Student: The target is a VRR-NUC domain-containing protein from Bacillota, with this sequence: MLEKDIEKFLNDNIKKLGGRSYKFVSPGNSGVPDRIIFLPGGRIYFVELKTKKGRPSALQKLQRRRFKELGHEVYLLYGMEDVKVFLNGIT

The starting binder is a nanobody: QVQLQESGGGLVQAGGSLRLSCTTSGRTFGLQVISWFRQAPGEEREFVGAIRLSDGSTYYADSVKGRFTISRDNAKNTFYLQMNSLKTEDTAVYYCAAGKSGDYDDTEYVSYWGQGTQVTVSS

The predicted pose of the binder on its target:
């Protein structure tokens, strides 16, 4: 299972919830989460997607720490089943 | 929002067994991992084991592999840490922890902590 398949599943379901999922890119700041997700009601989520065998890089861990220090959770999701659990949690 | 309550701690002789329980309550949707950590006096919290809620996969620190087992009872919203072949080195306060991310072995990413339960293993 490829990471792009997991990403498509996430994106499709965010659309079903009336939201938007964007690729999150910060030039010069490696390791930021893969996605920024907007949902109705002013809700924002940062998501990092991995295959079940994937591991976060050191830069991804650093950015997650920085986000958390500022009060923002980064959701690290391994595979389709973690994405399903996340989606259930935001509905 | 999520509350975790540990129970089952106590005094046990080396070589003995003990089962800890962690009962979850509150807004538990979206939790990814339930983990156990432990902390001996003067030490940092150490990863013990975890269960991934999406598929039930379990993970253990090398120091407890083969001796400790994590299981769940969905009907009771309860997770168990079965500790067998206990050693004096297992003496610690044991904490149940819950995470919204799939990380399981780093205290920095824990979303919710229980209060802890003391396990004391006598020689």
């Amino acid at each position: 299972m490829l990471e792009k398949d997991i990403e498509k599943f996430l994106n499709d379901n965010i659309k079903k919830l009336g939201g938007r999922s964007y690729k999150f890119v910060s030039p010069g700041n490696s390791g930021v989460p893969d996605r920024i997700i907007f949902l109705p009601g002013g809700r924002i989520y940062f998501v990092e997607l991995k295959t079940k065998k994937g591991r976060p890089s050191a830069l991804q861990k650093l950015q997650r720490r920085r986000f958390k220090e500022l009060g923002h959770e980064v959701y690290l999701l391994y595979g389709m089943e973690d994405v399903k659990v996340f989606l259930n949690g935001i509905t | 929002q999520v509350q975790l309550q540990e129970s089952g701690g106590g005094l046990v002789q080396a070589g003995g067994s003990l089962r800890l329980s962690c009962t979850t309550s509150g807004r538990t949707f979206g939790l990814q991992v339930i983990s156990w950590f432990r902390q001996a006096p003067g030490e940092e919290r150490e990863f013990v084991g975890a269960i991934r809620l999406s598929d039930g996969s379990t993970y253990y620190a090398d120091s407890v592999k083969g001796r400790f087992t994590i299981s769940r009872d969905n009907a009771k919203n309860t997770f168990y840490l079965q500790m067998n072949s206990l050693k004096t080195e297992d003496t610690a306060v044991y904490y149940c922890a819950a995470g919204k991310s799939g990380d399981y072995d780093d205290t920095e990413y824990v979303s919710y902590w229980g209060q802890g339960t003391q396990v004391t293993v006598s020689s």

How does it sit on the target?

Tutor: The structures and binding outcomes here are all predictions, with no measurements behind them. Residues are numbered sequentially along each chain, not by an antibody scheme.

CDR3 lies against a target strand, where binder G102 pairs its backbone with target L76, and reaches the helix carrying target R64, R65 and K68. Binder Q32 in CDR1 and R52 and S54 in CDR2 converge on target D82 in another helix, while binder D55 forms a salt bridge with target K52.

Student: In CDR3, V110 hydrogen-bonds through its backbone to target K68. Is binding preserved in the V110→Y mutant?

Tutor: No, it's predicted to be reduced. The mutant has no reliable pose, and a backbone bond alone doesn't explain why the side chain matters.

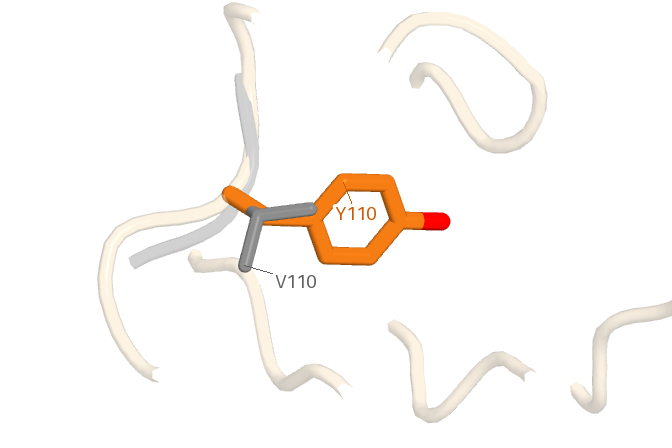
V110→Y, with the old side chain gray and the new one orange; target residues are blue in close-ups, but none is near enough to draw here. Each close-up shows one of several predicted models, with close polar atoms joined by dashes; the text goes by what most predictions agree on, which may be fewer bonds.

Student: Binder R52 forms a salt bridge with target D82. Does R52→W leave binding increased, decreased or unchanged?

Tutor: Decreased, by prediction, with no dependable placement on the target. Tryptophan is bulky and neutral, so it probably cannot replace the charge pairing.

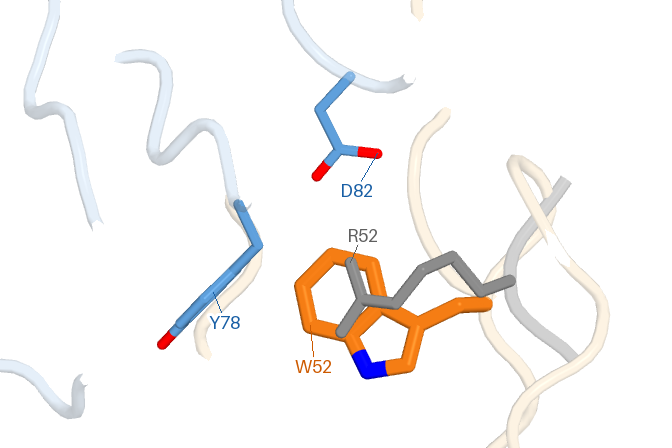
R52→W, with target Y78 and D82.

Student: In CDR3, S101 hydrogen-bonds to target R64 and the backbones of V74 and L76, and rests against L76. Would S101→I make the binder better?

Tutor: Probably not; it looks worse, and its modelled position is uncertain. Isoleucine lacks the hydroxyl and likely crowds a snug polar site.

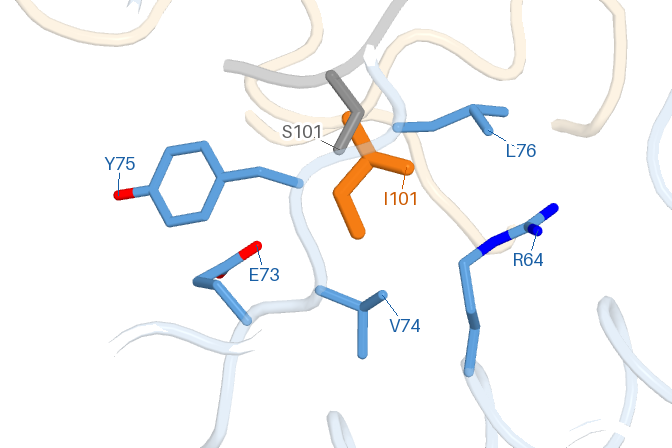
S101→I, with target R64, V74, Y75 and L76.

Student: I need a binder at least as good as the reference, our best design so far. Does R52→F + S101→R clear that bar? It changes the residues bonding to target D82, R64 and the strand.

Tutor: No, it's predicted to fall short, and no clear pose emerges. The lost charge at binder position 52 or the added bulk at 101 could each be responsible.

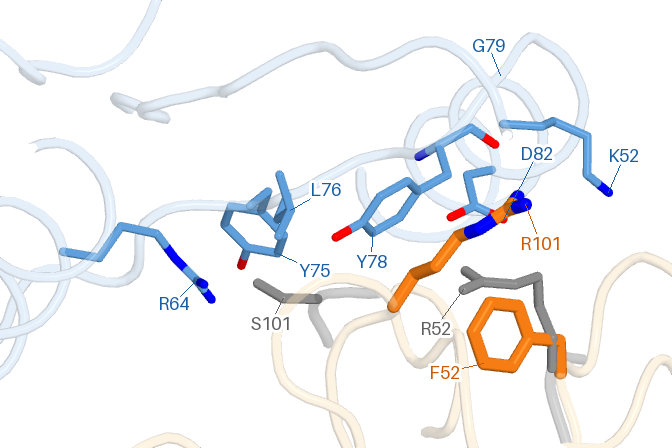
R52→F + S101→R laid onto the reference pose, with target R64, L76, Y78 and D82.

Student: I only have budget for improvements. Binder G102 pairs with target L76, and binder Y109 leans on target R64. Does G102→L + Y109→M qualify?

Tutor: It doesn't; computed binding goes down, and the docking is unresolved. Leucine may obstruct the backbone pairing, and methionine gives up an aromatic ring, but the two effects can't be separated.

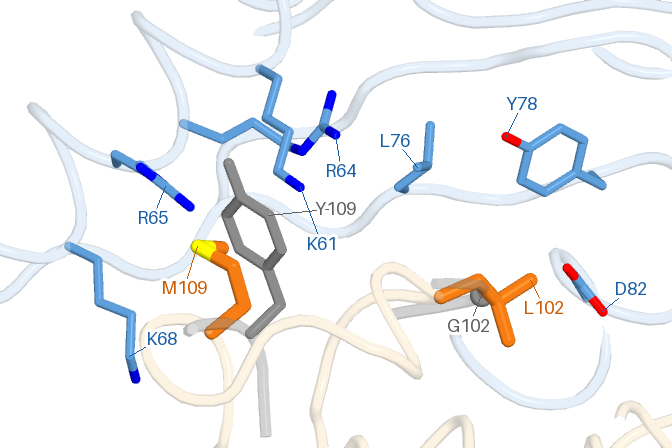
G102→L + Y109→M, with target R64, R65, L76 and Y78.

Student: Back to the binder's bridge to target D82 and its serine on the target strand: is binding preserved with R52→E + S101→R?

Tutor: No, it's expected to weaken, with no trustworthy pose. Glutamate would face a like charge in target D82, and arginine may clash with target R64, though neither swap is isolated here.

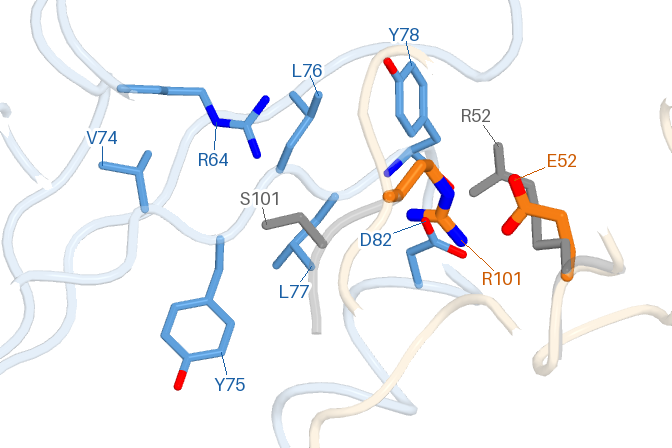
R52→E + S101→R laid onto the reference pose, with target R64, L76 and D82.

Student: How would you classify G102→R alone, at the backbone link to target L76?

Tutor: Predicted binding is decreased, and the mutant finds no convincing fit. Both mutants that put a side chain here fare worse, suggesting that glycine's small size or flexibility lets the backbones meet.

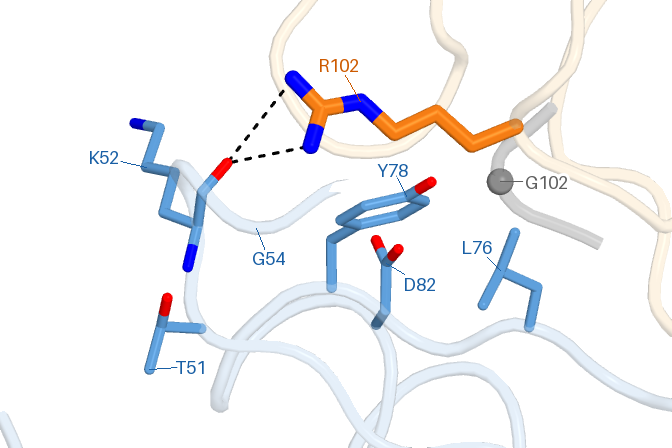
G102→R, with target K52, L76, Y78 and D82.

Student: G30 in CDR1 only grazes target V85 and G89. Would G30→L make the binder better?

Tutor: Probably not; the prediction looks worse, and the pose is unclear. Such faint contacts explain little, though the loop may need glycine to take its shape.

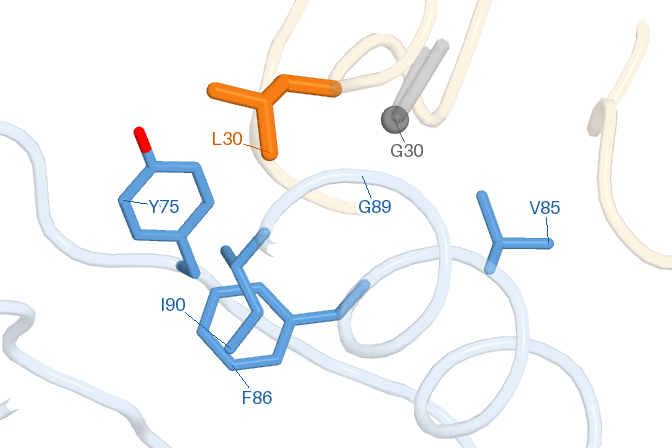
G30→L, with target V85, F86 and G89.

Student: Binder S54 sits against target E81 and hydrogen-bonds to D82. Does S54→M at least match the reference?

Tutor: No, it falls short in the prediction and can't be placed reliably. Methionine has no hydroxyl to offer target D82, and a long greasy chain probably suits this acidic patch poorly.

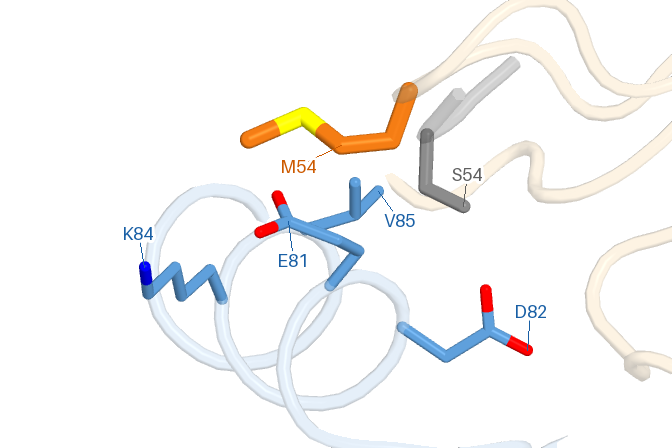
S54→M, with target E81, D82, K84 and V85.

Student: Y109 in CDR3 lies against target R64. Does Y109→F qualify for my improvements-only budget?

Tutor: It qualifies; predicted binding goes up, and this mutant replaces the start as the reference. F109 contacts target K61, R64 and R65. Without the hydroxyl, the ring may settle better on their hydrocarbon stems.

Elsewhere, binder D106 gains a salt bridge to target K61, and binder Q32 meets target L77. Binder S101 loses its bond to target V74 and its packing on L76, and binder E108 loses its backbone bond to target K68.

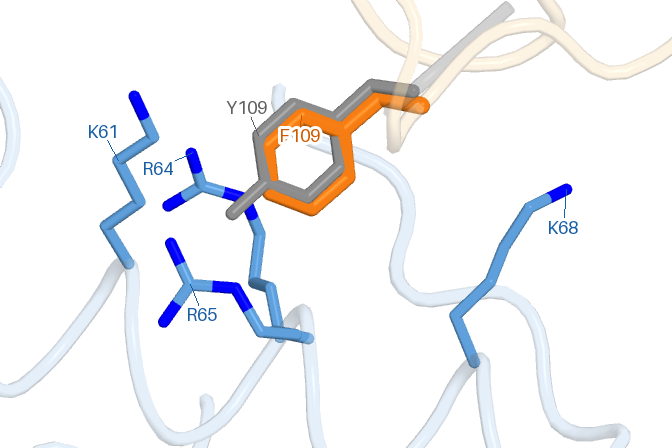
Y109→F, with target K61, R64, R65 and K68.

Student: In CDR3, E108 touches and forms a salt bridge with target R65, while binder S111 hydrogen-bonds to target E73. Is binding preserved with E108→W + S111→N?

Tutor: Preserved and improved, as modelled, so both swaps join F109 in the reference. W108 gives up the bridge and lies on target R65 and E69, while N111 keeps the bond to target E73. Binder D106 now also packs against target K61, and binder K100 slips off target E73. Broader packing or a better-placed hydrogen bond could help; this mutant alone can't say which.

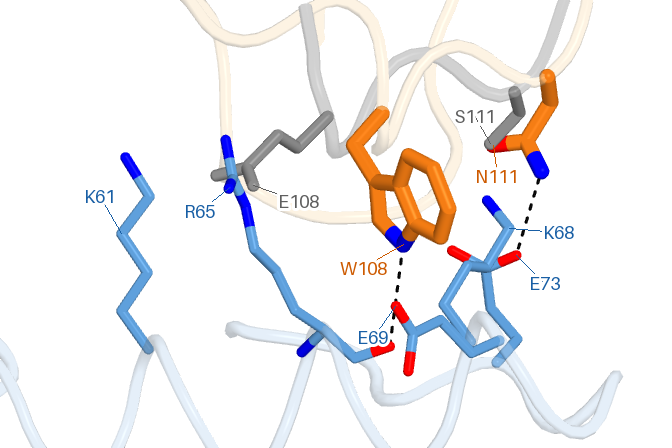
E108→W + S111→N, with target R65, E69 and E73.

Student: Binder R52 now rests on target Y78 besides bridging to D82, and binder D106 bridges to target K61 and R65. How would you classify R52→L + D106→M?

Tutor: Predicted binding is decreased, by a lot. Binder L52 only brushes target K52, and binder M106 hardly reaches target K61. Binder F109 comes off target R64 and R65, and binder W108 trades target E69 for a backbone bond to K68. Removing salt bridges in both loops probably loosens the interface, though each swap's share is unknown.

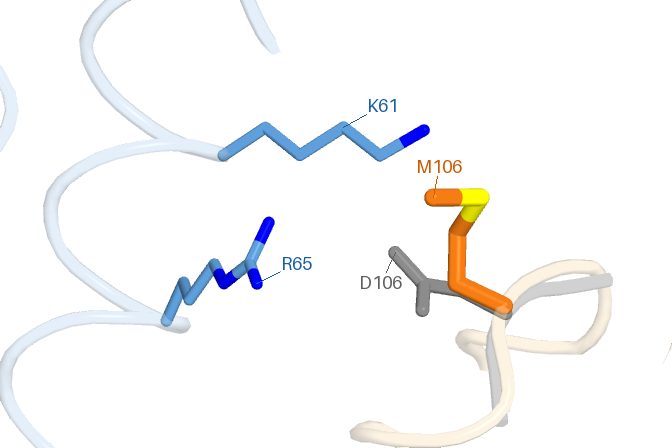
D106→M, with target K61 and R65.

Student: Binder W108 lies on target R65 and E69. Would going back with W108→E make the binder better?

Tutor: Probably not; predicted binding looks about unchanged, and the reference keeps W108. Glutamate touches target R65 and restores the salt bridge, so charge pairing and aromatic packing seem to serve similarly. That points to S111→N as the likelier source of the pair's gain.

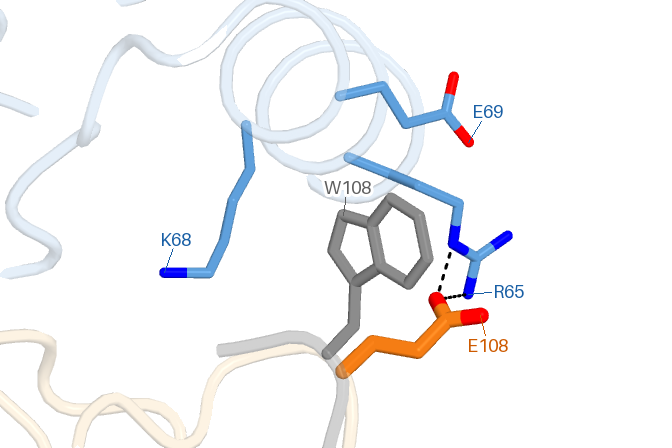
W108→E, with target R65, K68 and E69.

Student: R52→Y changes the binder's contact with target Y78 and D82. Is it at least as good as the reference?

Tutor: No, it's predicted to fall far short, without a credible pose. Tyrosine can hydrogen-bond but has no positive charge. Every mutant lacking this arginine does worse, which suggests the salt bridge matters.

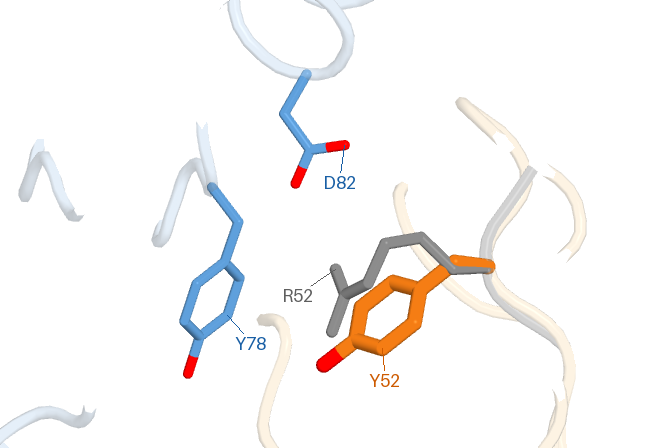
R52→Y, with target Y78 and D82.

Student: K100 in CDR3 lies against target Y75. Does K100→G earn a place in my budget?

Tutor: It doesn't; computed binding drops sharply. Glycine scarcely reaches target E73 and Y75. Binder Q32 loses target L77 and D82, while binder F29 picks up target Y45, G89 and I90. Lysine's long stem against the aromatic ring probably helps hold the binder in position.

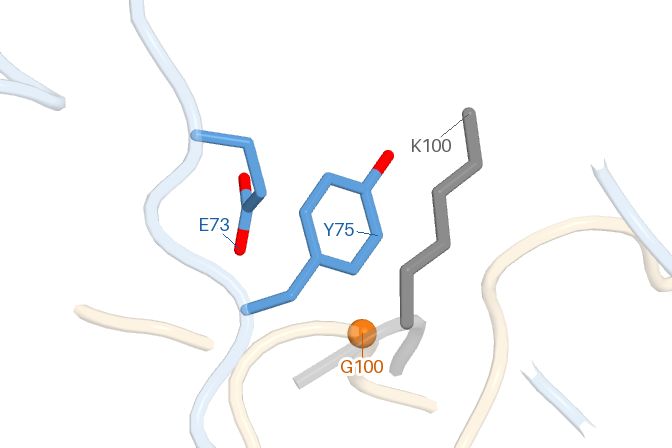
K100→G, with target E73 and Y75.

Student: Its CDR3 neighbour G99 has no lasting contact with the target. Is binding preserved with G99→R?

Tutor: Preserved and improved in the prediction, making this the reference. R99 has no consistent target contact either. Binder S101 regains a hydrogen bond to target R64, and binder S101 and D103 settle against target L76. Meanwhile binder Q32 leaves target L77, and binder D106 leaves target K61. Arginine may act through the loop's shape, but the contacts don't establish that.

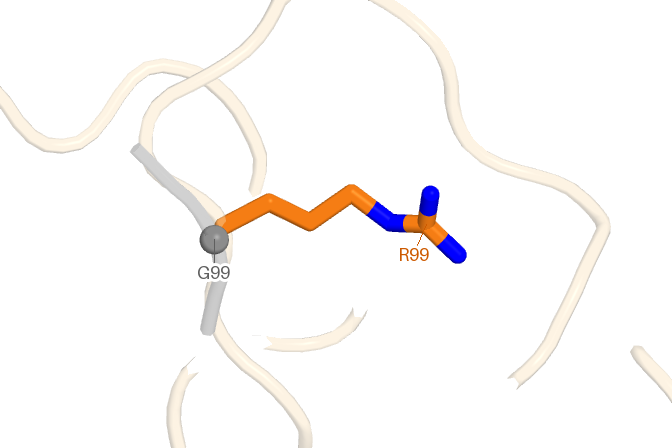
G99→R, with no target residue near enough to draw.

Student: Which design is best overall?

Tutor: The one carrying G99→R + E108→W + Y109→F + S111→N. It is predicted to bind far better than the start, with a confidently modelled interface.

Its sequence is: QVQLQESGGGLVQAGGSLRLSCTTSGRTFGLQVISWFRQAPGEEREFVGAIRLSDGSTYYADSVKGRFTISRDNAKNTFYLQMNSLKTEDTAVYYCAARKSGDYDDTWFVNYWGQGTQVTVSS

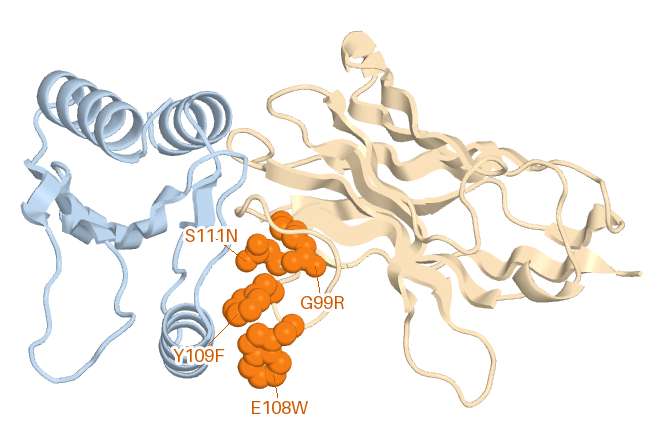
The whole final complex, with the target pale blue, the binder pale orange and side chains that differ from the start as orange spheres.

Student: So what does this target want from a binder?

Tutor: Along the target's Y75–L76 strand, the predictions favor a close fit from the binder: a long side chain at K100, a small hydroxyl at S101 and glycine at 102. Around target D82, they favor the binder's positive R52 and small polar S54. Binder Q32, D55 and D103 also contribute contacts, to target D82, K52 and R64 respectively, but no swap tests them.

Against the target's R64–R65 helix, they favor phenylalanine at binder position 109 and accept either tryptophan or glutamate at 108. Binder N111 appears to suit target E73, and arginine is favored at binder position 99, apparently indirectly.

They argue against removing the binder's charge at 52, trimming 100 to glycine, or adding bulk at 30, 54, 101, 102 or 110.